Biochemist: A lone phenylalanine sits among the aliphatic side chains and arginines of this mostly helical site, on a thiol-disulfide oxidoreductase from Actinomycetes.

The target is: MSGTLFFDGKCGMCTRSRDFLLKLNRTGELHTEPLQTPGTSERLGIPDSALMDAVRWLDSNGDVYAGAEAANAAVSAALGTRIPLTVYRIPGIRSLEDAVYRWVADHRYRLPGTTPYCESHPVSC

The starting minibinder, 93 residues long, is: EINYFDEMIKIFKNYIKEMEKSSEEELPSILKNFLRDAESNFFKFLAAGPDEDPFTFTMFYFFLKINFLGFYFFMKKEKKKEKKGGGHFPFFV

In silico complex, binder last:
Amino acid sequence: MSGTLFFDGKCGMCTRSRDFLLKLNRTGELHTEPLQTPGTSERLGIPDSALMDAVRWLDSNGDVYAGAEAANAAVSAALGTRIPLTVYRIPGIRSLEDAVYRWVADHRYRLPGTTPYCESHPVSC
Amino acid sequence: EINYFDEMIKIFKNYIKEMEKSSEEELPSILKNFLRDAESNFFKFLAAGPDEDPFTFTMFYFFLKINFLGFYFFMKKEKKKEKKGGGHFPFFV
Repeated sequence: MSGTLFFDGKCGMCTRSRDFLLKLNRTGELHTEPLQTPGTSERLGIPDSALMDAVRWLDSNGDVYAGAEAANAAVSAALGTRIPLTVYRIPGIRSLEDAVYRWVADHRYRLPGTTPYCESHPVSC
Repeated sequence: EINYFDEMIKIFKNYIKEMEKSSEEELPSILKNFLRDAESNFFKFLAAGPDEDPFTFTMFYFFLKINFLGFYFFMKKEKKKEKKGGGHFPFFV
């Protein structure tokens, strides 16, 4: 399953997470772009006001995932196994992971990370 | 060169496959063996000396353990259904 993970390129923690996923990318099916890439709102069908609320996963069928589901889809693609996505879809686990993701996303600029992608790659943003 | 990430992924995938093939009675021993082998690989990583990302590997190790445990309970539930619903239930023989 191939797809593209859209992450917050101005967030250091988010950039660190993206770098880690690329190291895991055993299948070559995980691709990444910053959410700040021009035209992303139109490509994903998500208003500018909501675009930065969560990471996004765009799969090869054109389906868009958000938040914890998108993160699990990206890991599933990198590892070549659907187990993370399957486990996420268990109702109790889904609720827990969604809550954890929301807390992390709300505090993402206060969490430790690396040099933001948009600082290292200003032309792409 | 020893890639502890690749070894950890291999351990995870191999034991997932074993759980899918096995009966409900075998699942606890498969979980025990996964935890043993994953922990062994984790300590080999720690013993190997300096690594640029010890925090990252530790988080990945816990991530895989949580996912393995989640799938363990999923499979336990599914294999119980097979015994009750699809097996020798008197009404559907």

Structural biologist: Every structure and binding effect here is computed, not measured. We compare each mutant with the template, the best design so far.

Biochemist: Phe63, in binder helix 3, rests against target Val75 and Pro84. Does p.Phe63Tyr favour binding or disfavour it?

Structural biologist: The prediction favours it strongly, making this the template. Tyrosine keeps both contacts and adds a hydrogen bond to target Asn72. Its hydroxyl probably satisfies a polar partner at the edge of a greasy patch.

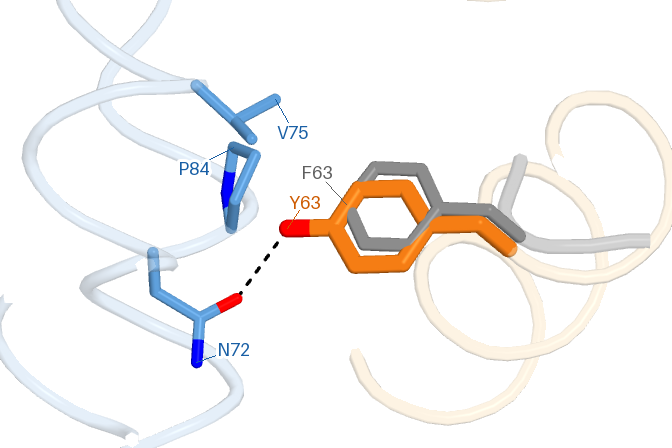
Binder p.Phe63Tyr, old side chain gray and new orange, with target Asn72, Val75 and Pro84 in blue. Here and below, any dashes link polar atoms that lie close in one sampled model; the text counts only contacts that most of the models share.

Biochemist: Next, p.Tyr63Gln + p.Phe71Val replaces that tyrosine and a helix 3 ring touching target Ile83. Before I order it, does it hurt binding?

Structural biologist: Yes, predicted binding suffers badly, so the template stays. No reliable pose emerges to supply contacts. Losing the tyrosine's packing is a plausible cause, though the replacements aren't separated.

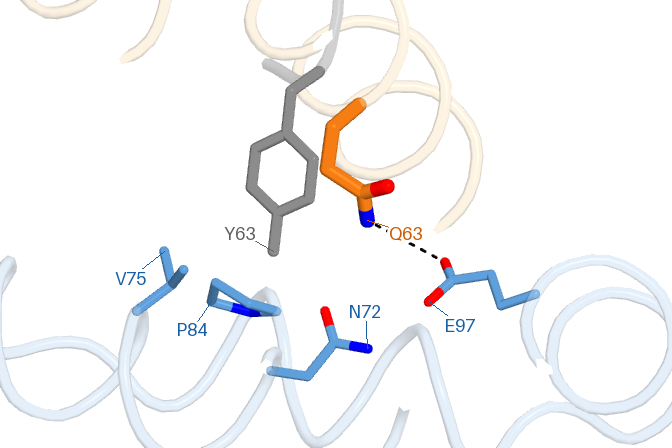
Binder p.Tyr63Gln with target Asn72, Val75, Pro84 and Glu97.

Biochemist: Asp53, in a binder loop, forms a salt bridge with target Arg16. Does p.Asp53Tyr + p.Phe71Val, again changing the ring on target Ile83, make a weaker binder?

Structural biologist: Yes, weaker as modelled, so we drop it. Tyr53 hardly reaches target Arg16, while Val71 still meets Ile83. The binder shifts, gaining a contact with target Ile93 but losing packing on Pro84 and a hydrogen bond to Leu79. That rearrangement may matter more than either side chain alone.

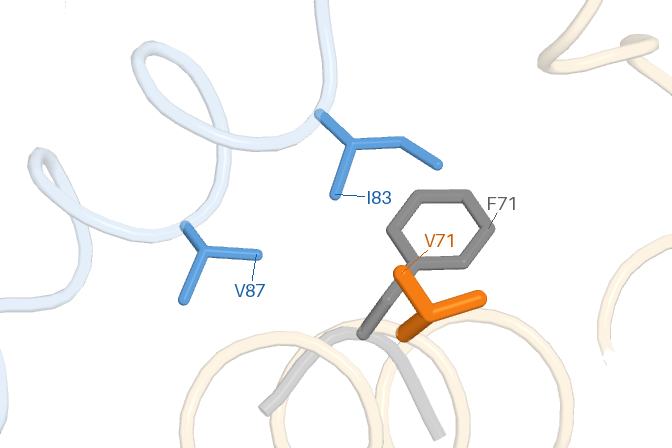
Binder p.Phe71Val with target Ile83 and Val87.

Biochemist: Binder loop residue Asn3 grazes target Arg26, and Ile16 in binder helix 1 leans on target Ile83. Is p.Asn3Ser + p.Ile16Tyr a good idea or a bad one?

Structural biologist: Bad: computed binding drops steeply, and the template stands. Ser3 has no stable partner. Tyr16 still meets target Ile83, but the pose moves, and binder Phe12 and Tyr63 lose target Ile83 and Pro84, respectively. I suspect the larger ring crowds this spot.

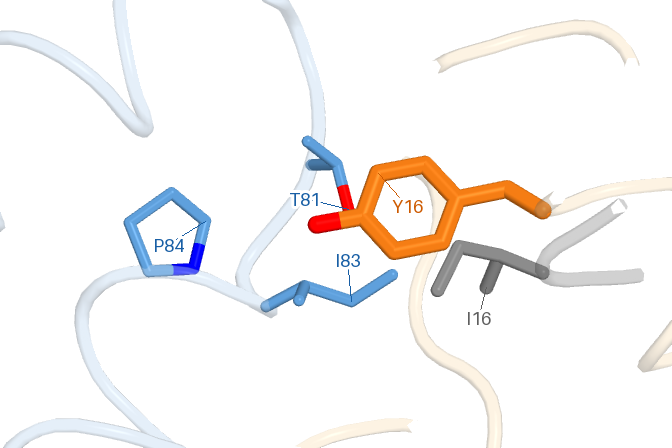
Binder p.Ile16Tyr with target Thr81, Ile83 and Pro84.

Biochemist: Consider p.Thr56Met + p.Phe74Ile in helix 3, where the threonine touches target Phe20 and the phenylalanine target Ile90. Does it raise, lower or preserve binding?

Structural biologist: It raises predicted binding, and both replacements enter the template. Met56 spans target Ser17 and Phe20, while Ile74 keeps the Ile90 contact. Binder Phe5 gains target Lys23, though binder Asn67 loses target Pro84. Methionine's long, flexible chain may cover this surface better, but either replacement could be responsible.

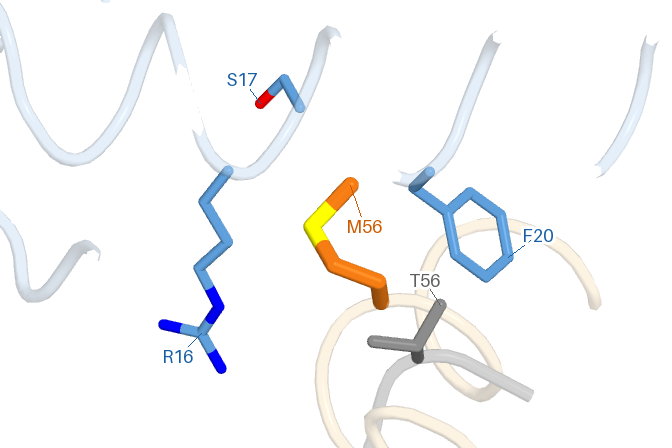
Binder p.Thr56Met with target Arg16, Ser17 and Phe20.

Biochemist: In binder helix 3, Phe57 skims target Phe20, and Phe71 still meets target Ile83. Does p.Phe57Tyr + p.Phe71Leu favour binding or disfavour it?

Structural biologist: Neither, the prediction suggests, so neither is kept. Tyr57 stays peripheral and Leu71 reaches target Ile83, although binder Lys13 loses its hydrogen bond to target Leu79. An aliphatic side chain seems adequate at 71.

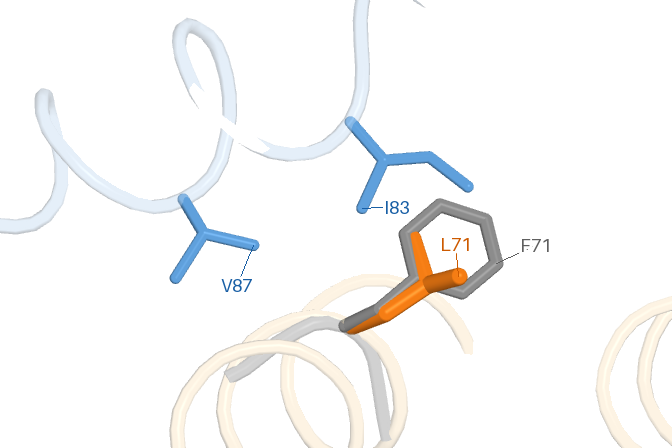
Binder p.Phe71Leu with target Ile83 and Val87.

Biochemist: Binder Tyr63 engages target Asn72 and Val75, and binder Ile74 touches target Ile90. Before p.Tyr63Leu + p.Ile74Thr goes on the order sheet, does it hurt?

Structural biologist: Yes, modelled binding suffers greatly, and we keep the template. Leu63 reaches target Val75 but cannot hydrogen-bond to Asn72, and Thr74 only brushes target Ile90. Both losses could contribute, one polar and one hydrophobic.

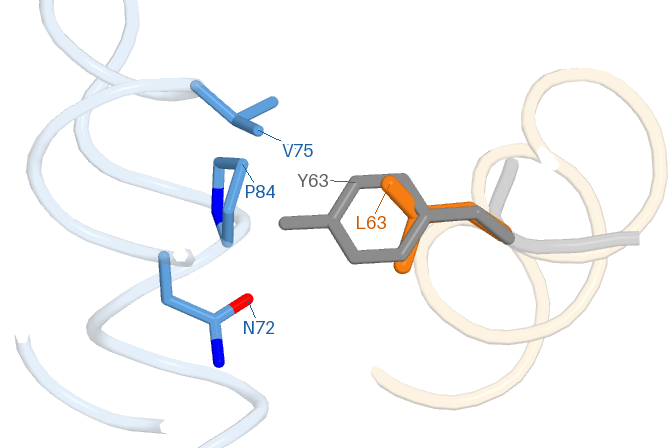
Binder p.Tyr63Leu with target Asn72, Val75 and Pro84.

Biochemist: In binder helix 1, Lys13 lies against target Leu79 and hydrogen-bonds to its backbone, while Ile16 meets target Ile83. Does p.Lys13Leu + p.Ile16Ala make a weaker binder?

Structural biologist: No, a stronger one by prediction, and it becomes the template. Leu13 settles against target Arg26 and Thr81, while Ala16 scarcely reaches Ile83. Meanwhile binder Asn67 regains target Pro84, and binder Ile74 adds target Thr86 and Val87. Less bulk at binder position 16 may let helix 3 sit closer, though that replacement isn't isolated.

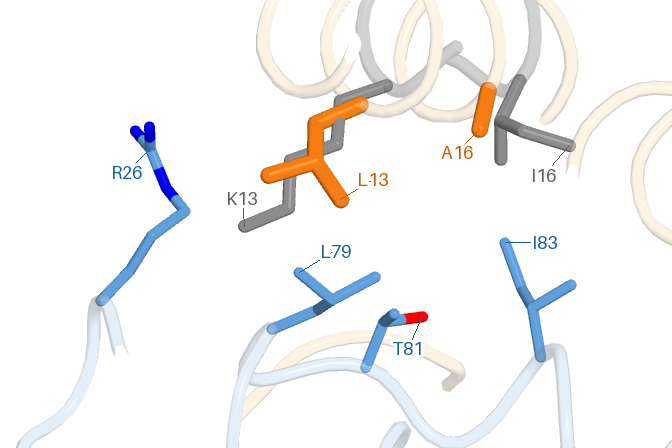
Binder p.Lys13Leu + p.Ile16Ala with target Arg26, Leu79, Thr81 and Ile83.

Biochemist: Consider p.Asp53Pro + p.Val93Phe. The aspartate pairs with target Arg16, and the terminal valine touches target Gly80, with a hydrogen bond between their backbones. Is binding raised, lowered or preserved?

Structural biologist: Preserved, as computed, with no change of template. Pro53 loses the salt bridge, and Phe93 moves onto target Thr81 and Ile83. Binder Phe92 takes over its neighbour Phe91's hydrogen bonds to target Thr81 and Arg82. Either the bridge is dispensable or the rearranged tail compensates.

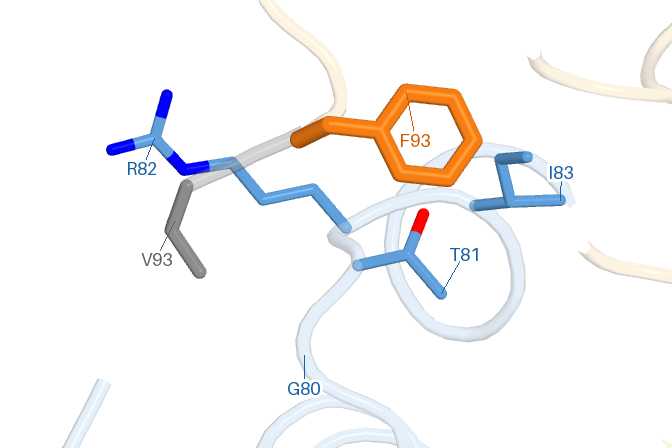
Binder p.Val93Phe with target Gly80, Thr81, Arg82 and Ile83.

Biochemist: On binder helix 1, Lys10 grazes target Arg26, and Leu13 touches that arginine and target Thr81. Does p.Lys10Trp + p.Leu13Gln favour binding or disfavour it?

Structural biologist: Apparently neither in the model, so the template holds. Trp10 finds no lasting partner, and Gln13 restores the hydrogen bond to target Leu79's backbone. Position 13 seems able to trade packing for a polar contact.

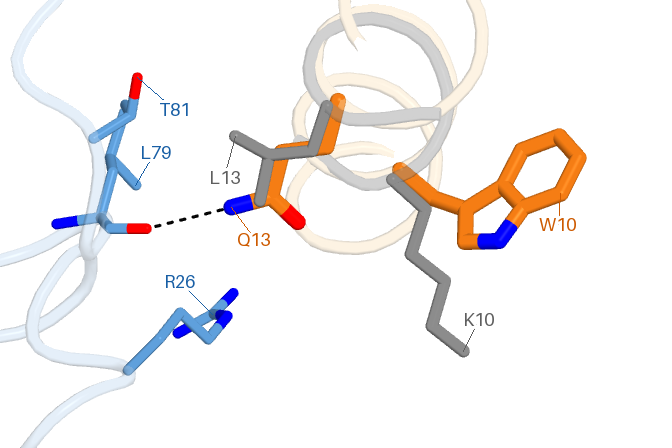
Binder p.Lys10Trp + p.Leu13Gln with target Arg26, Leu79 and Thr81.

Biochemist: Asp6 in binder helix 1 only just reaches target Arg26 here, while binder Asp53 pairs with target Arg16. Before I order p.Asp6Tyr + p.Asp53Glu, does it hurt?

Structural biologist: No, it's predicted to be essentially neutral, and isn't carried forward. Tyr6 makes no consistent contact. Glu53 keeps the salt bridge and also lies along target Arg16, so the longer acid seems to fit without adding much.

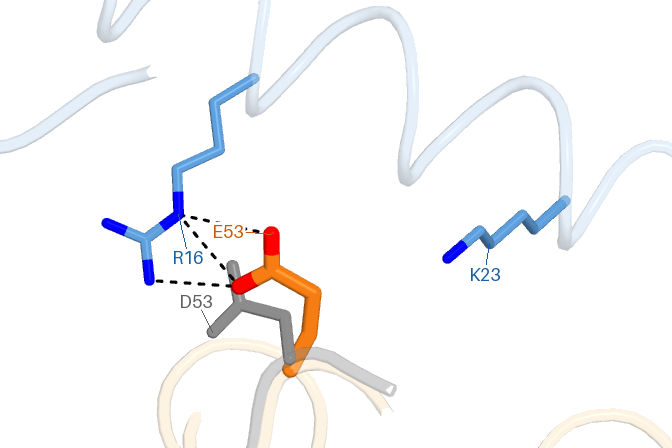
Binder p.Asp53Glu with target Arg16 and Lys23.

Biochemist: Does p.Phe57Leu, removing the ring that skims target Phe20, weaken the binder?

Structural biologist: No, expected binding is about unchanged, and the template remains. Leucine makes equally little contact, suggesting that this position lies at the interface's margin.

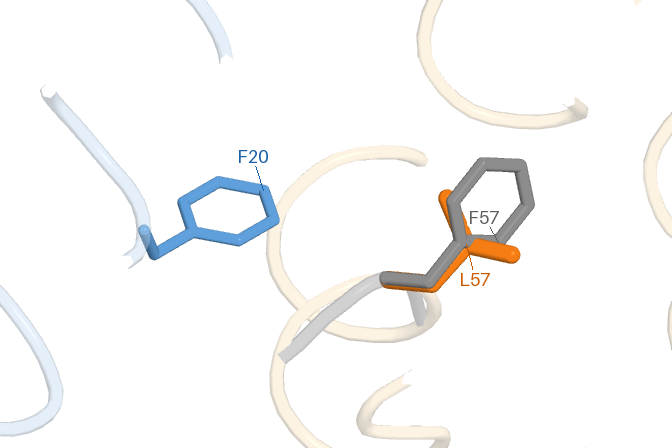
Binder p.Phe57Leu with target Phe20.

Biochemist: What about p.Phe71Leu + p.Val93Ala, changing the residues on target Ile83 and Gly80: good idea or bad?

Structural biologist: Neither, really. Computed binding holds steady, so we leave the template alone. Leu71 maintains the packing, while Ala93 loses the backbone hydrogen bond to target Gly80. That terminal bond probably contributes little.

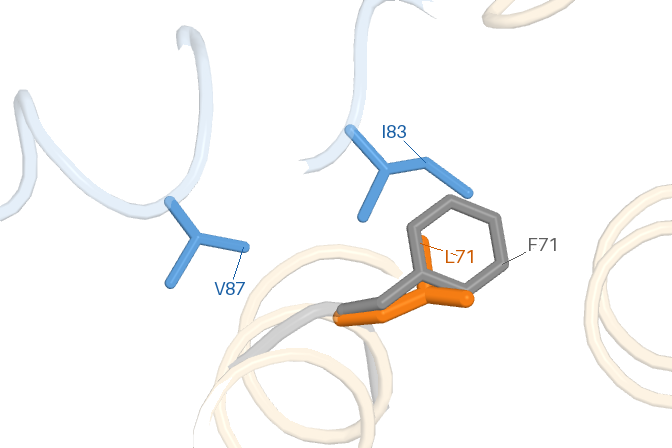
Binder p.Phe71Leu with target Ile83 and Val87.

Biochemist: Consider p.Phe89His + p.Phe92Tyr in the binder's tail. The first ring lies on target Arg82, the second on target Thr81 and Ile83. Does binding rise, fall or hold?

Structural biologist: It holds in the prediction, as does the template. Neither new residue keeps a stable contact, and binder Phe91 and Val93 lose contacts too. Shedding so much without penalty suggests that the tail is no anchor.

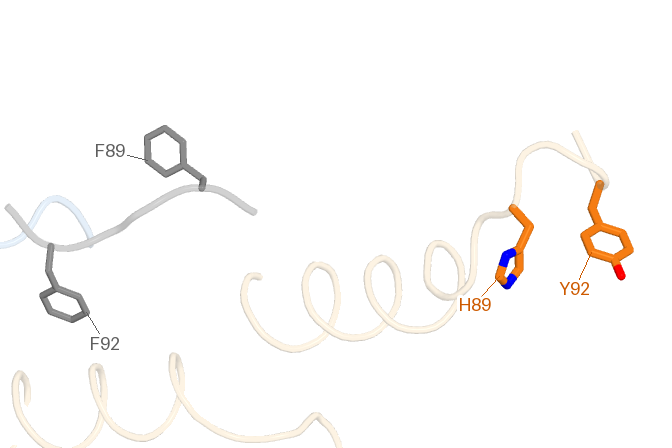
Binder p.Phe89His + p.Phe92Tyr, with the old binder overlaid on the new pose and no target residue near enough to draw.

Biochemist: Phe60 in binder helix 3 sits on target Phe20 and Leu24, and binder Val93 on target Gly80. Does p.Phe60Trp + p.Val93Ser favour binding or disfavour it?

Structural biologist: Neither, as modelled, so we pass it over. Trp60 keeps both partners and extends to target Val75 and Leu79, while Ser93 retains only the backbone bond. There seems to be room for a larger aromatic, but wider contact needn't mean a gain.

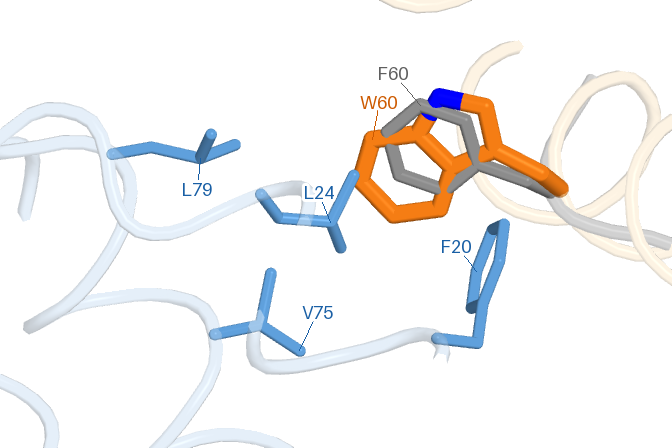
Binder p.Phe60Trp with target Phe20, Leu24, Val75 and Leu79.

Biochemist: Also in binder helix 3, Phe55 brushes target Arg16, and Phe71 rests on target Ile83. Before I order p.Phe55Asp + p.Phe71Val, does it hurt?

Structural biologist: No, it's computed as roughly neutral, and the template stays. Asp55 forms a salt bridge with target Arg16, and Val71 keeps Ile83, but the helix loses packing on target Pro84, Thr86 and Val87. The new charge pair may offset that loss.

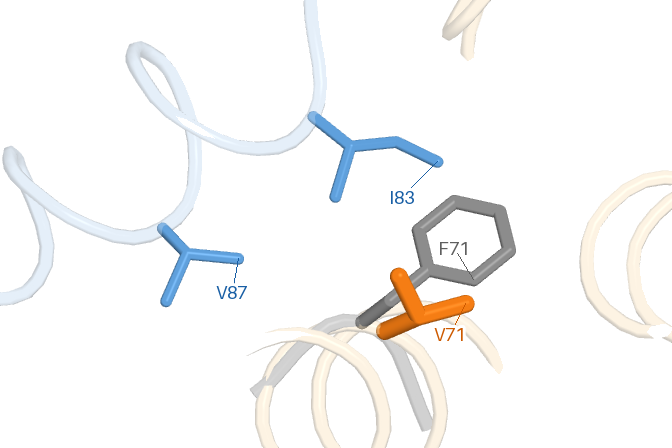
Binder p.Phe71Val with target Ile83 and Val87.

Biochemist: Phe5 in binder helix 1 covers target Phe20, Lys23 and Leu24, and binder Val93 holds target Gly80. Is p.Phe5Thr + p.Val93Asn a good idea or a bad one?

Structural biologist: Good: predicted affinity rises, giving a new template. Thr5 hardly touches target Phe20 and Leu24, Asn93 has no settled partner, and binder Phe55 now lies against target Arg16. An aromatic ring can pair well with arginine, but the contacts are mostly losses and don't really explain the gain.

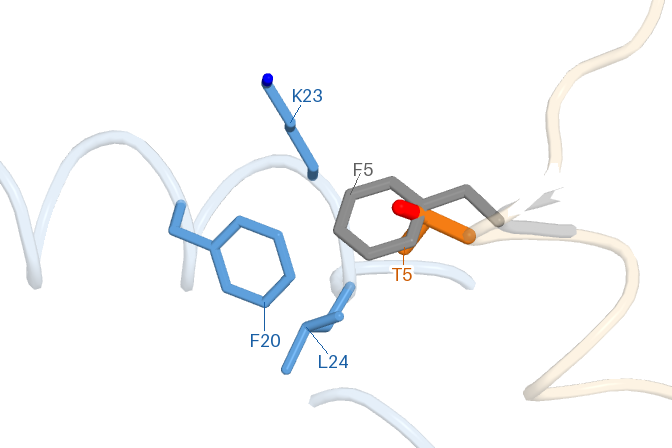
Binder p.Phe5Thr with target Phe20, Lys23 and Leu24.

Biochemist: Ile9 in binder helix 1 touches target Leu24, Arg26 and Leu79, while binder Tyr63 engages target Asn72 and Val75. Does p.Ile9Glu + p.Tyr63Leu make a weaker binder?

Structural biologist: Yes, weaker by prediction, so it is set aside. Glu9 keeps those contacts and adds a salt bridge to target Arg26, but Leu63 has no dependable contact. The added charge pair probably cannot make up for the missing tyrosine.

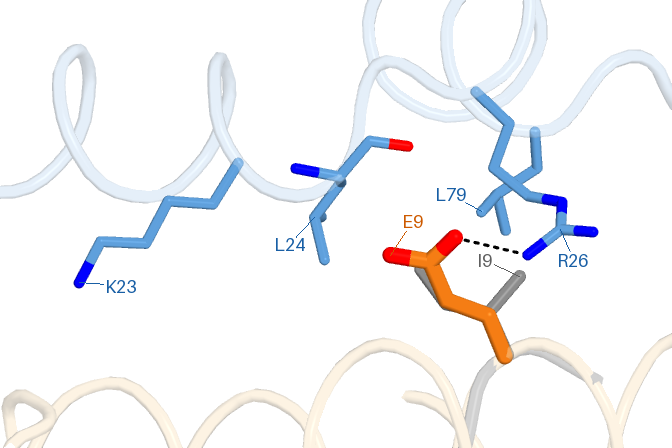
Binder p.Ile9Glu with target Lys23, Leu24, Arg26 and Leu79.

Biochemist: Which design comes out best overall?

Structural biologist: The one carrying p.Phe5Thr + p.Lys13Leu + p.Ile16Ala + p.Thr56Met + p.Phe63Tyr + p.Phe74Ile + p.Val93Asn. It is predicted to bind far better than the start, with a confidently modelled interface.

Its sequence is: EINYTDEMIKIFLNYAKEMEKSSEEELPSILKNFLRDAESNFFKFLAAGPDEDPFMFTMFYFYLKINFLGFYFIMKKEKKKEKKGGGHFPFFN

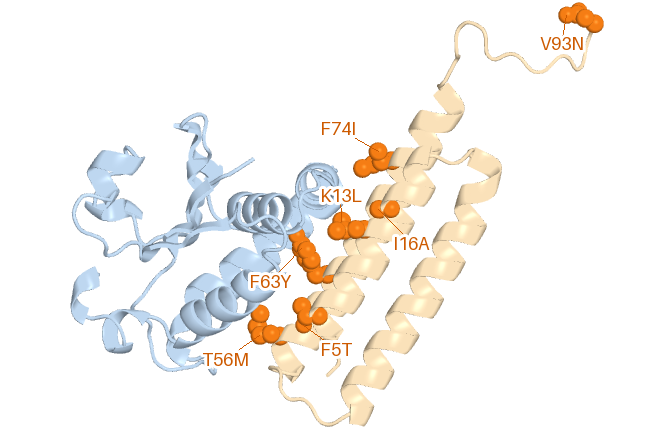
The final complex, with the target pale blue, the binder pale orange and side chains that differ from the start as orange spheres.

Biochemist: So what does this target want from a binder?

Structural biologist: Above all, the predictions favour tyrosine at binder position 63, packing on target Val75 and hydrogen-bonding to Asn72. It is the only gain traced to a single replacement, and every mutant that removes it fares worse.

Around it, they favour hydrophobic cover: binder Met56 and an aromatic at 60 over target Phe20, binder Phe12 and a nonpolar residue at 71 on target Ile83, and binder Ile74 on target Val87 and Ile90. Binder Ile9 covers target Leu24 and Leu79, while binder position 13 accepts leucine or glutamine. Binder Asp6 and Asp53 pair with target Arg26 and Arg16, though such salt bridges look secondary.

The predictions also lean toward small residues at binder positions 5 and 16, and against a bulky ring at 16 or threonine at 74, although all of that evidence comes from paired replacements. They offer little reward for adjusting position 57 or adding contacts through the tail.